The target is a DsrE family protein from the Terrabacteria group. Its site spans helices, strands and loops, mixing charged side chains with hydrophobic ones.

Target sequence: MAASEQSTLVVLTTGKEAFVRANAVLQMTLMVRKTGGMAVELLLLGPGVEILRSNQKNSAQFEQQLGELRRAGVRISVCEVSLANLGLTRDQMFDADVVKGGVEVGTRVGQGWNVLTF

The binder is an antibody Fv, numbered sequentially along each chain. Its residues are marked VH or VL; unmarked residues are the target's.

Starting design: VH: QVQLVQSGAEVKKPGASVKVSCKASGYTISNYDIHWVRQAPGQGLEWMGYISISIGWITYNEKFRGKATMTSDTSASTAYMELSSLRSDDTAVYYCARKSYESRALDYWGQGTTVTVSS VL: DIVMTQSPSTLSASVGDRVTITCKASQDNSGYLAWYQQKPGKAPKLLISQATTLQSGVPSRFSGSGSGTEFTLTISSLQPDDFATYFCQQYLDKPLTFGQGTKLEIK

Co-folded model of the target and the binder:
Amino acid sequence: MAASEQSTLVVLTTGKEAFVRANAVLQMTLMVRKTGGMAVELLLLGPGVEILRSNQKNSAQFEQQLGELRRAGVRISVCEVSLANLGLTRDQMFDADVVKGGVEVGTRVGQGWNVLTF
Amino acid sequence: QVQLVQSGAEVKKPGASVKVSCKASGYTISNYDIHWVRQAPGQGLEWMGYISISIGWITYNEKFRGKATMTSDTSASTAYMELSSLRSDDTAVYYCARKSYESRALDYWGQGTTVTVSS
Amino acid sequence: DIVMTQSPSTLSASVGDRVTITCKASQDNSGYLAWYQQKPGKAPKLLISQATTLQSGVPSRFSGSGSGTEFTLTISSLQPDDFATYFCQQYLDKPLTFGQGTKLEIK
């Protein structure tokens, strides 16, 4: 039997307004994946969706961090309502799975995942 | 009761275009992503891209960028894929499929639409 | 791109046999691995998601195992309805990619 019952959804709501915090959460997410031996997903929600912007000061840094997460096997998703509320369009964003954020969280809670919100 | 019903088989000449439809029933189409997958005769499955219908986000497999155009009409509960500048190697069965919330795998598939491109 | 390689390409077996199909990924996909069954002229049918989770309505003789880069589909006692082509698929990263397929034939 593969896959741990101790899978983790990391919900990041902090974006460029607190770069050091967002960076720290992305690094923690990577280390949870590498050391925990569990499935890890990252959901970008609220202001956290701005981490995906390809046209901002910190875009190169975030692109590198997102790439590290993907190579480690972390699935990255973004809340569609949060994108709409911020007026962001696809051509301004790095790739991610677009999801309904509340449904995503509710589904993972119902499956018994650990849900960590920052 | 979830069902995806695709438009019928098409025979086209090189250089033409074709628009395949995928009508959803048993659920609200804008609540789920629709993926498109092709299968050339005697070949495996190849992912073409998806559309997030609720906000109109589209991600193409780069191999099909410029070849395929994905759209939707929520009032008709239908997703579409148009193939342009058809060539004989575009001959394939084209499937639409829905992504599951829980697993994120493709849990429901249309019956497929055969597109044949011949001179 | 994550390349998915299945083995064998063709497998001949008899009703009642235990069969295994292997799928190797070119990089770790975190268990985001699905198995599909396809019969001639039909769409693929999802059997297993997340490497090990049986889709509702799939017979319990089907099971999935593996982690990291190597995954296995097992049919514990082959039934006549199981002769088909089987595909693995990774869905961690885009483009989503399928294995080349394994055709399971009656011996």

All structures and outcomes here are computational predictions, not measurements.

## Variant 1

With VH p.Thr59Lys + VL p.Lys94Tyr, is binding tightened or loosened?

Prediction: Loosened, so the start remains the running best. VL Tyr94 cannot keep the lysine's salt bridges to Asp95 and Asp97, and VH Lys59 puts positive charge near Arg90. Either could hurt, but no reliable pose emerges.

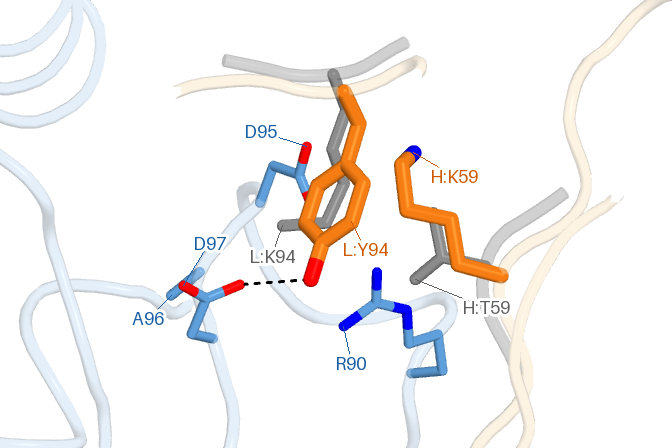
VH p.Thr59Lys + VL p.Lys94Tyr, with old side chains gray, new ones orange, and target Arg90, Asp95 and Asp97 blue. In every panel, a dashed line is a polar contact in that particular model; the text goes by what most predictions agree on, which may be fewer bonds.

## Variant 2

True or false: VL p.Gln50Asp would cost some binding.

Prediction: False; binding is retained. Neither side chain contacts the target steadily, which may explain the tolerance. The replacement is not kept.

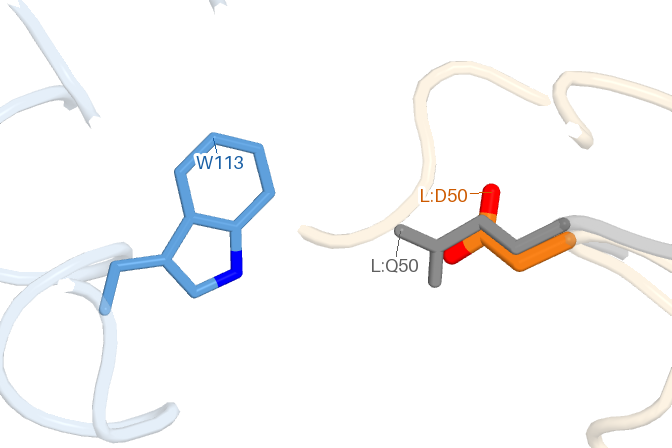
VL p.Gln50Asp with Trp113.

## Variant 3

Is the interaction likely to be reinforced by VH p.Tyr50Met + VH p.Trp57Ser?

Prediction: No, likely greatly undermined. VH Trp57 rests against Leu83, Arg90, Met93 and Val98, a surface serine is probably too small to cover. VH Tyr50 only grazes the target, but its share is unresolved and the new pose uncertain.

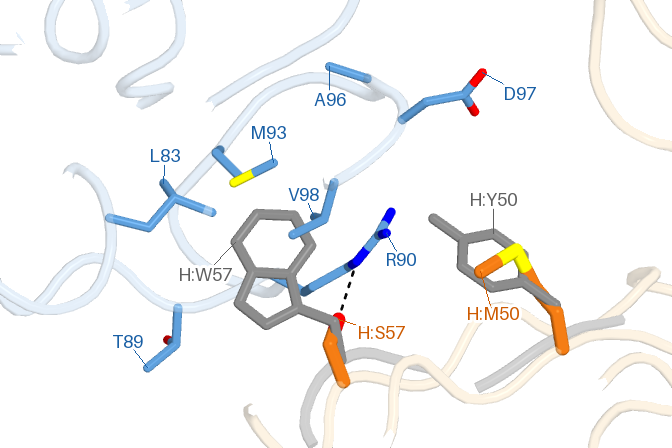
VH p.Tyr50Met + VH p.Trp57Ser with Leu83, Arg90, Met93 and Val98.

## Variant 4

True or false: VH p.Ser52Tyr + VH p.Ser54Tyr binds less tightly than the running best.

Prediction: False; it binds more tightly and becomes the running best. VH Tyr52 keeps the Val98 contact while adding packing and a hydrogen bond to Glu80. VH Tyr54 trades serine's Glu80 hydrogen bond for packing. The rings may fill space that serines leave empty.

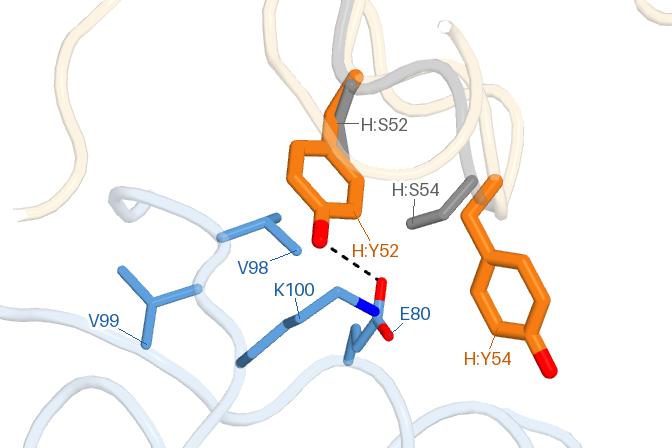
VH p.Ser52Tyr + VH p.Ser54Tyr with Glu80 and Val98.

## Variant 5

Does VH p.Arg104Asp + VL p.Lys94Glu tighten or loosen binding?

Prediction: It loosens sharply, leaving no dependable pose. VH Arg104 forms salt bridges with Glu41 and Glu104, as VL Lys94 does with Asp95 and Asp97. Reversing both charges probably sets acids against acids.

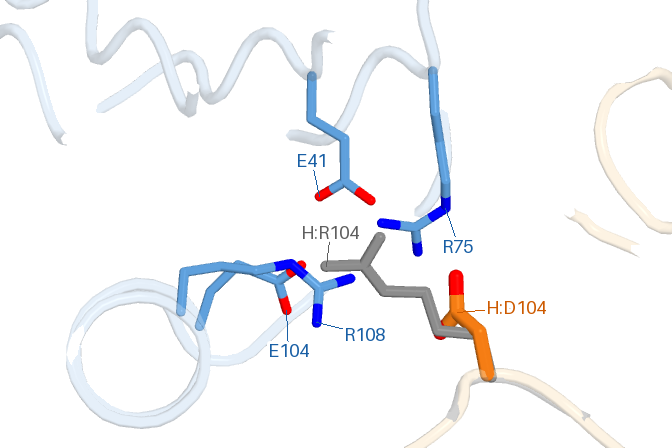
VH p.Arg104Asp, laid onto the earlier pose, with Glu41, Arg75, Glu104 and Arg108.

## Variant 6

True or false: VH p.Thr59Asn + VL p.Asp28Tyr would sacrifice binding.

Prediction: True, much is lost. VH Thr59 now hydrogen-bonds to Asp95, and VL Asp28 pairs with Arg33. Asparagine may fit poorly and tyrosine lacks the charge, though their placement is uncertain.

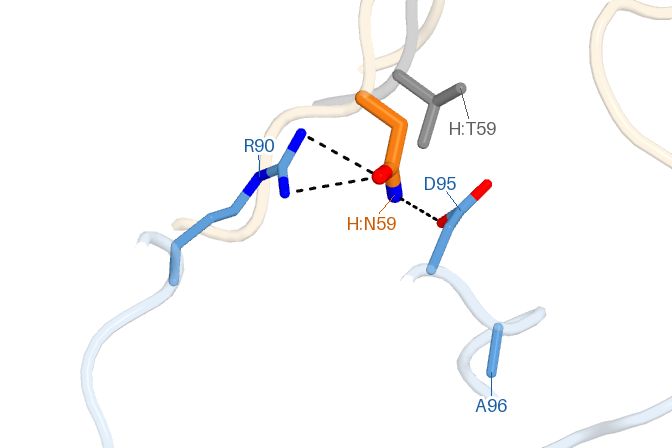
VH p.Thr59Asn with Arg90 and Asp95.

## Variant 7

Is VH p.Lys99His likely to reinforce the interaction?

Prediction: No, likely left as is, and lysine stays. Histidine makes no steady contact and removes a positive charge near Arg75. However, VH Arg104 loses its salt bridges, perhaps offsetting that relief.

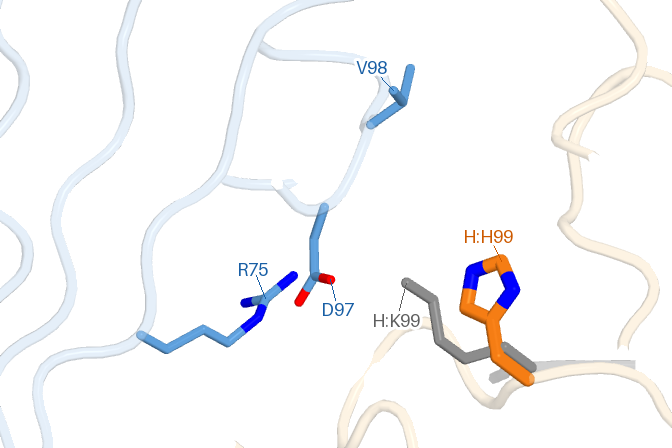
VH p.Lys99His with Arg75 and Asp97.

## Variant 8

True or false: VH p.Thr59Lys + VH p.Glu102Pro binds less tightly than the running best.

Prediction: True, far less tightly, with no settled pose. The threonine bonded to Asp95 goes, as does VH Glu102, which touches Thr107 and makes a backbone hydrogen bond with Arg108. Proline may also distort this CDR-H3 loop.

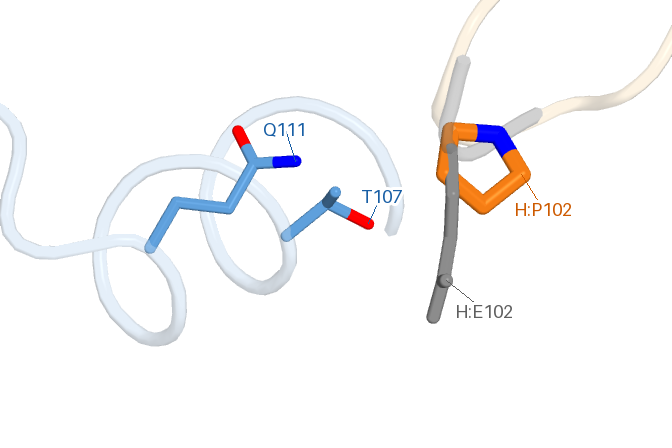
VH p.Glu102Pro with Thr107 and Gln111.

## Variant 9

With VH p.Trp57Tyr + VH p.Ile58Leu, is binding tightened or loosened?

Prediction: Greatly loosened, by the look of it. VH Trp57 covers the Met93 patch and hydrogen-bonds to Asp95, while the VH Ile58 backbone bonds to Arg90. Even these conservative replacements leave the pose unreliable, suggesting that exact shape matters.

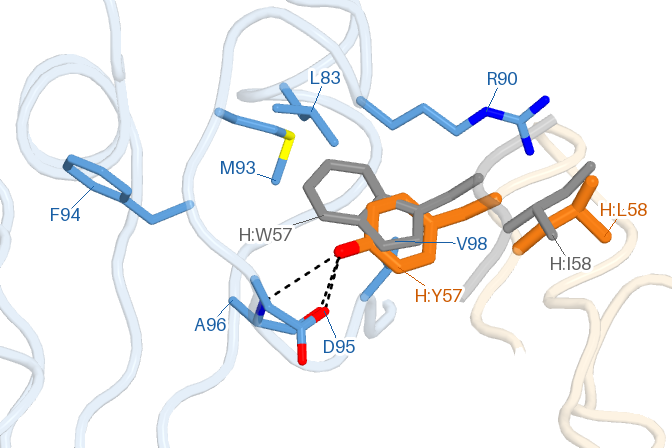
VH p.Trp57Tyr + VH p.Ile58Leu with Arg90, Met93 and Asp95.

## Variant 10

True or false: VL p.Leu96Trp would cost some binding.

Prediction: False; it gains binding and becomes the running best. Leucine has no steady contact, and tryptophan only brushes Arg75, so the benefit may be indirect. VH Tyr50 gains a hydrogen bond to Asp95, and VH Tyr52 reaches Val99 and the Lys100 backbone, although VL Asp28 loses its bridge to Arg33.

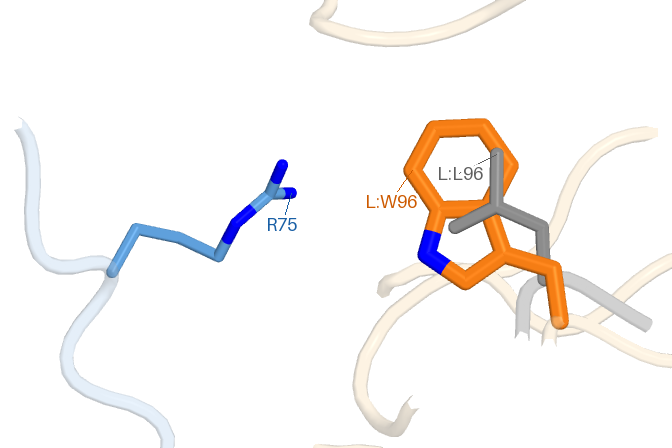
VL p.Leu96Trp with Arg75.

## Variant 11

Is the interaction likely to be reinforced by VH p.Lys99Asp?

Prediction: No, likely undermined. Though close to Arg75, VH Lys99 now forms a salt bridge with Asp97. Aspartate holds no steady contact and, unlike histidine, may be repelled by that acid.

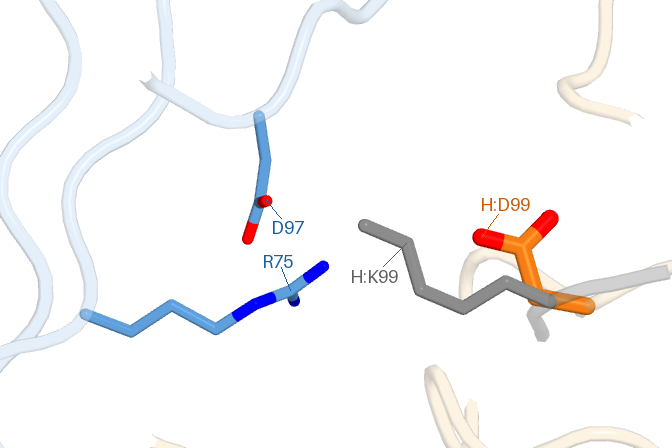
VH p.Lys99Asp with Arg75 and Asp97.

## Variant 12

True or false: VH p.Trp57Lys binds less tightly than the running best.

Prediction: True, far less tightly, with no trustworthy pose. This variant isolates the tryptophan. A flexible, charged chain probably cannot replace its broad ring against Leu83, Met93 and Val98, especially beside Arg90.

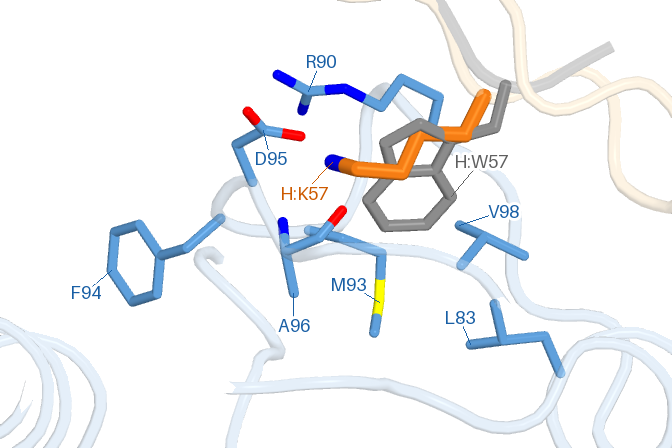
VH p.Trp57Lys, laid onto the earlier pose, with Leu83, Arg90, Met93 and Val98.

## Variant 13

Does VH p.Ser30Thr + VH p.Thr59Lys tighten or loosen binding?

Prediction: It loosens greatly. VH position 30 loses only a glancing contact with Glu80. VH Lys59 gives up threonine's hydrogen bond and packing with Asp95 and sits near positive Arg90, making it the likelier, though unproven, cause.

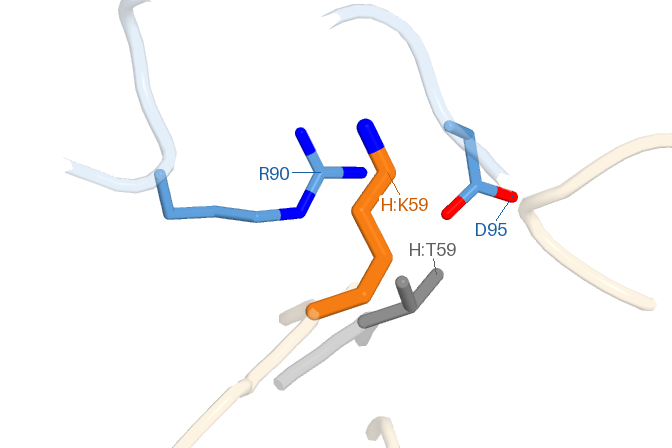
VH p.Thr59Lys with Arg90 and Asp95.

## Variant 14

True or false: VH p.Thr59Lys + VL p.Tyr32Phe would give up some binding.

Prediction: True, binding is weakened. VH Lys59 again loses Asp95 and faces Arg90, while the VL ring, lacking its hydroxyl, shifts from Arg75 to Gly73. Repulsion fits every VH Lys59 variant, but that replacement is never tested alone.

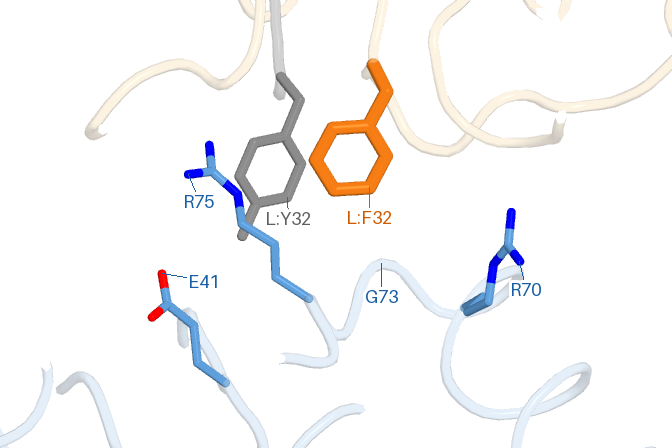
VL p.Tyr32Phe with Glu41, Gly73 and Arg75.

## Variant 15

Is VH p.Tyr52Gln + VH p.Tyr101Arg likely to reinforce the interaction?

Prediction: No, likely severely undermined. VH Tyr52 lies against Glu80, Val98 and Val99, and VH Tyr101 against Val99, Val103, Glu104 and Thr107. Both hydrogen-bond to the Lys100 backbone. Flexible polar chains probably suit this valine-rich surface poorly, though the pose is unresolved.

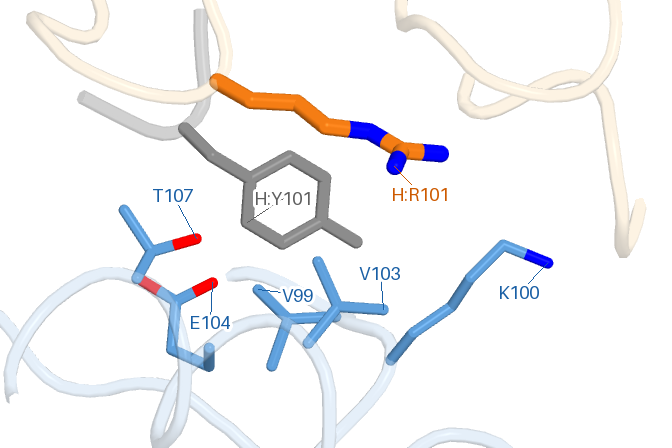
VH p.Tyr101Arg with Val99, Lys100 and Val103.

## Variant 16

True or false: VH p.Tyr101Pro binds less tightly than the running best.

Prediction: True, far less tightly. Proline merely skims Glu104 and Thr107, losing tyrosine's valine contacts and hydrogen bonds with Lys100 and Arg108. Lost packing and a constrained backbone may both contribute.

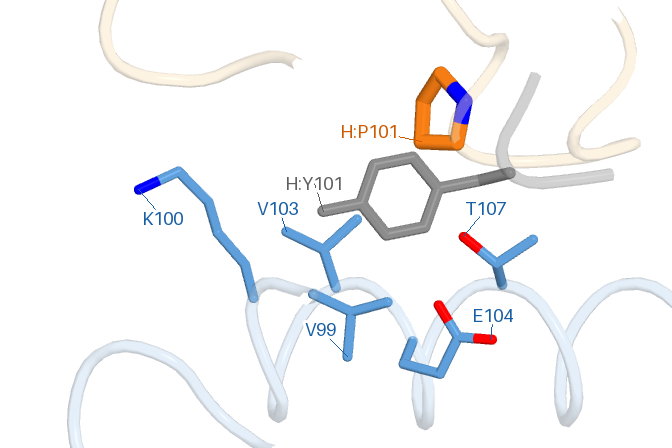
VH p.Tyr101Pro with Val103, Glu104 and Thr107.

## Variant 17

With VH p.Tyr54Ser + VL p.Gly31Ala, is binding tightened or loosened?

Prediction: Tightened, by the look of it, and both are kept. VH Ser54 regains its Glu80 hydrogen bond in place of ring packing. VL Ala31, like glycine, has no steady contact but may stiffen its loop, where VL Gln27 now meets Arg71 and VL Asp28 rejoins Arg33. Neither replacement can be credited alone.

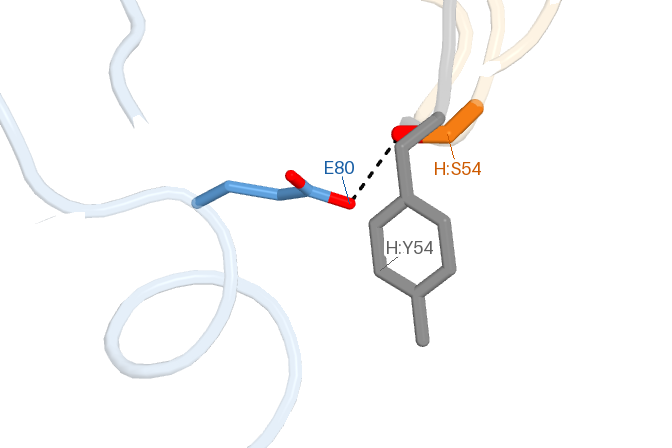
VH p.Tyr54Ser with Glu80.

## What this target wants

Overall best design: VH: QVQLVQSGAEVKKPGASVKVSCKASGYTISNYDIHWVRQAPGQGLEWMGYIYISIGWITYNEKFRGKATMTSDTSASTAYMELSSLRSDDTAVYYCARKSYESRALDYWGQGTTVTVSS VL: DIVMTQSPSTLSASVGDRVTITCKASQDNSAYLAWYQQKPGKAPKLLISQATTLQSGVPSRFSGSGSGTEFTLTISSLQPDDFATYFCQQYLDKPWTFGQGTKLEIK

It carries VH p.Ser52Tyr + VL p.Gly31Ala + VL p.Leu96Trp and is predicted to bind far better than the start, through a confidently modelled interface.

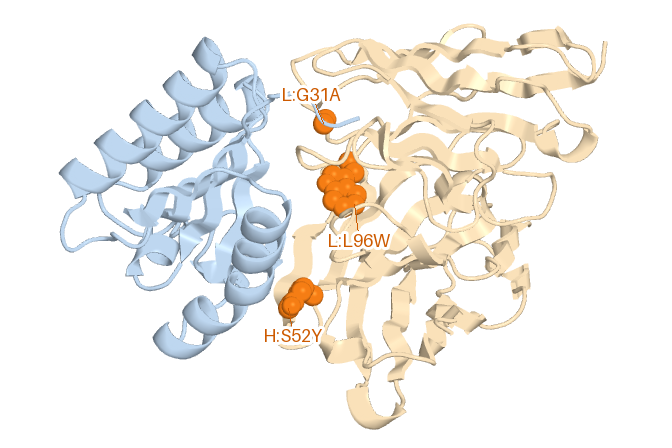
The final complex, target pale blue and binder pale orange, with side chains differing from the start as orange spheres.

The predictions favor a CDR-H2 core: VH Trp57 over Leu83, Met93 and Val98, VH Tyr52 and small, polar VH Ser54 bonding to Glu80, and neutral VH Thr59 bonding to Arg90 and Asp95. They also favor aromatic rings at VH Tyr101 and VL Trp96.

Around that core, they favor complementary charges: VL Lys94 with Asp95 and Asp97, VH Arg104 with Glu41 and Glu104, and VL Asp28 with Arg33, although these positions are changed only in paired replacements.

They disfavor replacing VH Trp57, lysine at VH position 59, proline at VH position 101, and acidic side chains facing the target's own acids.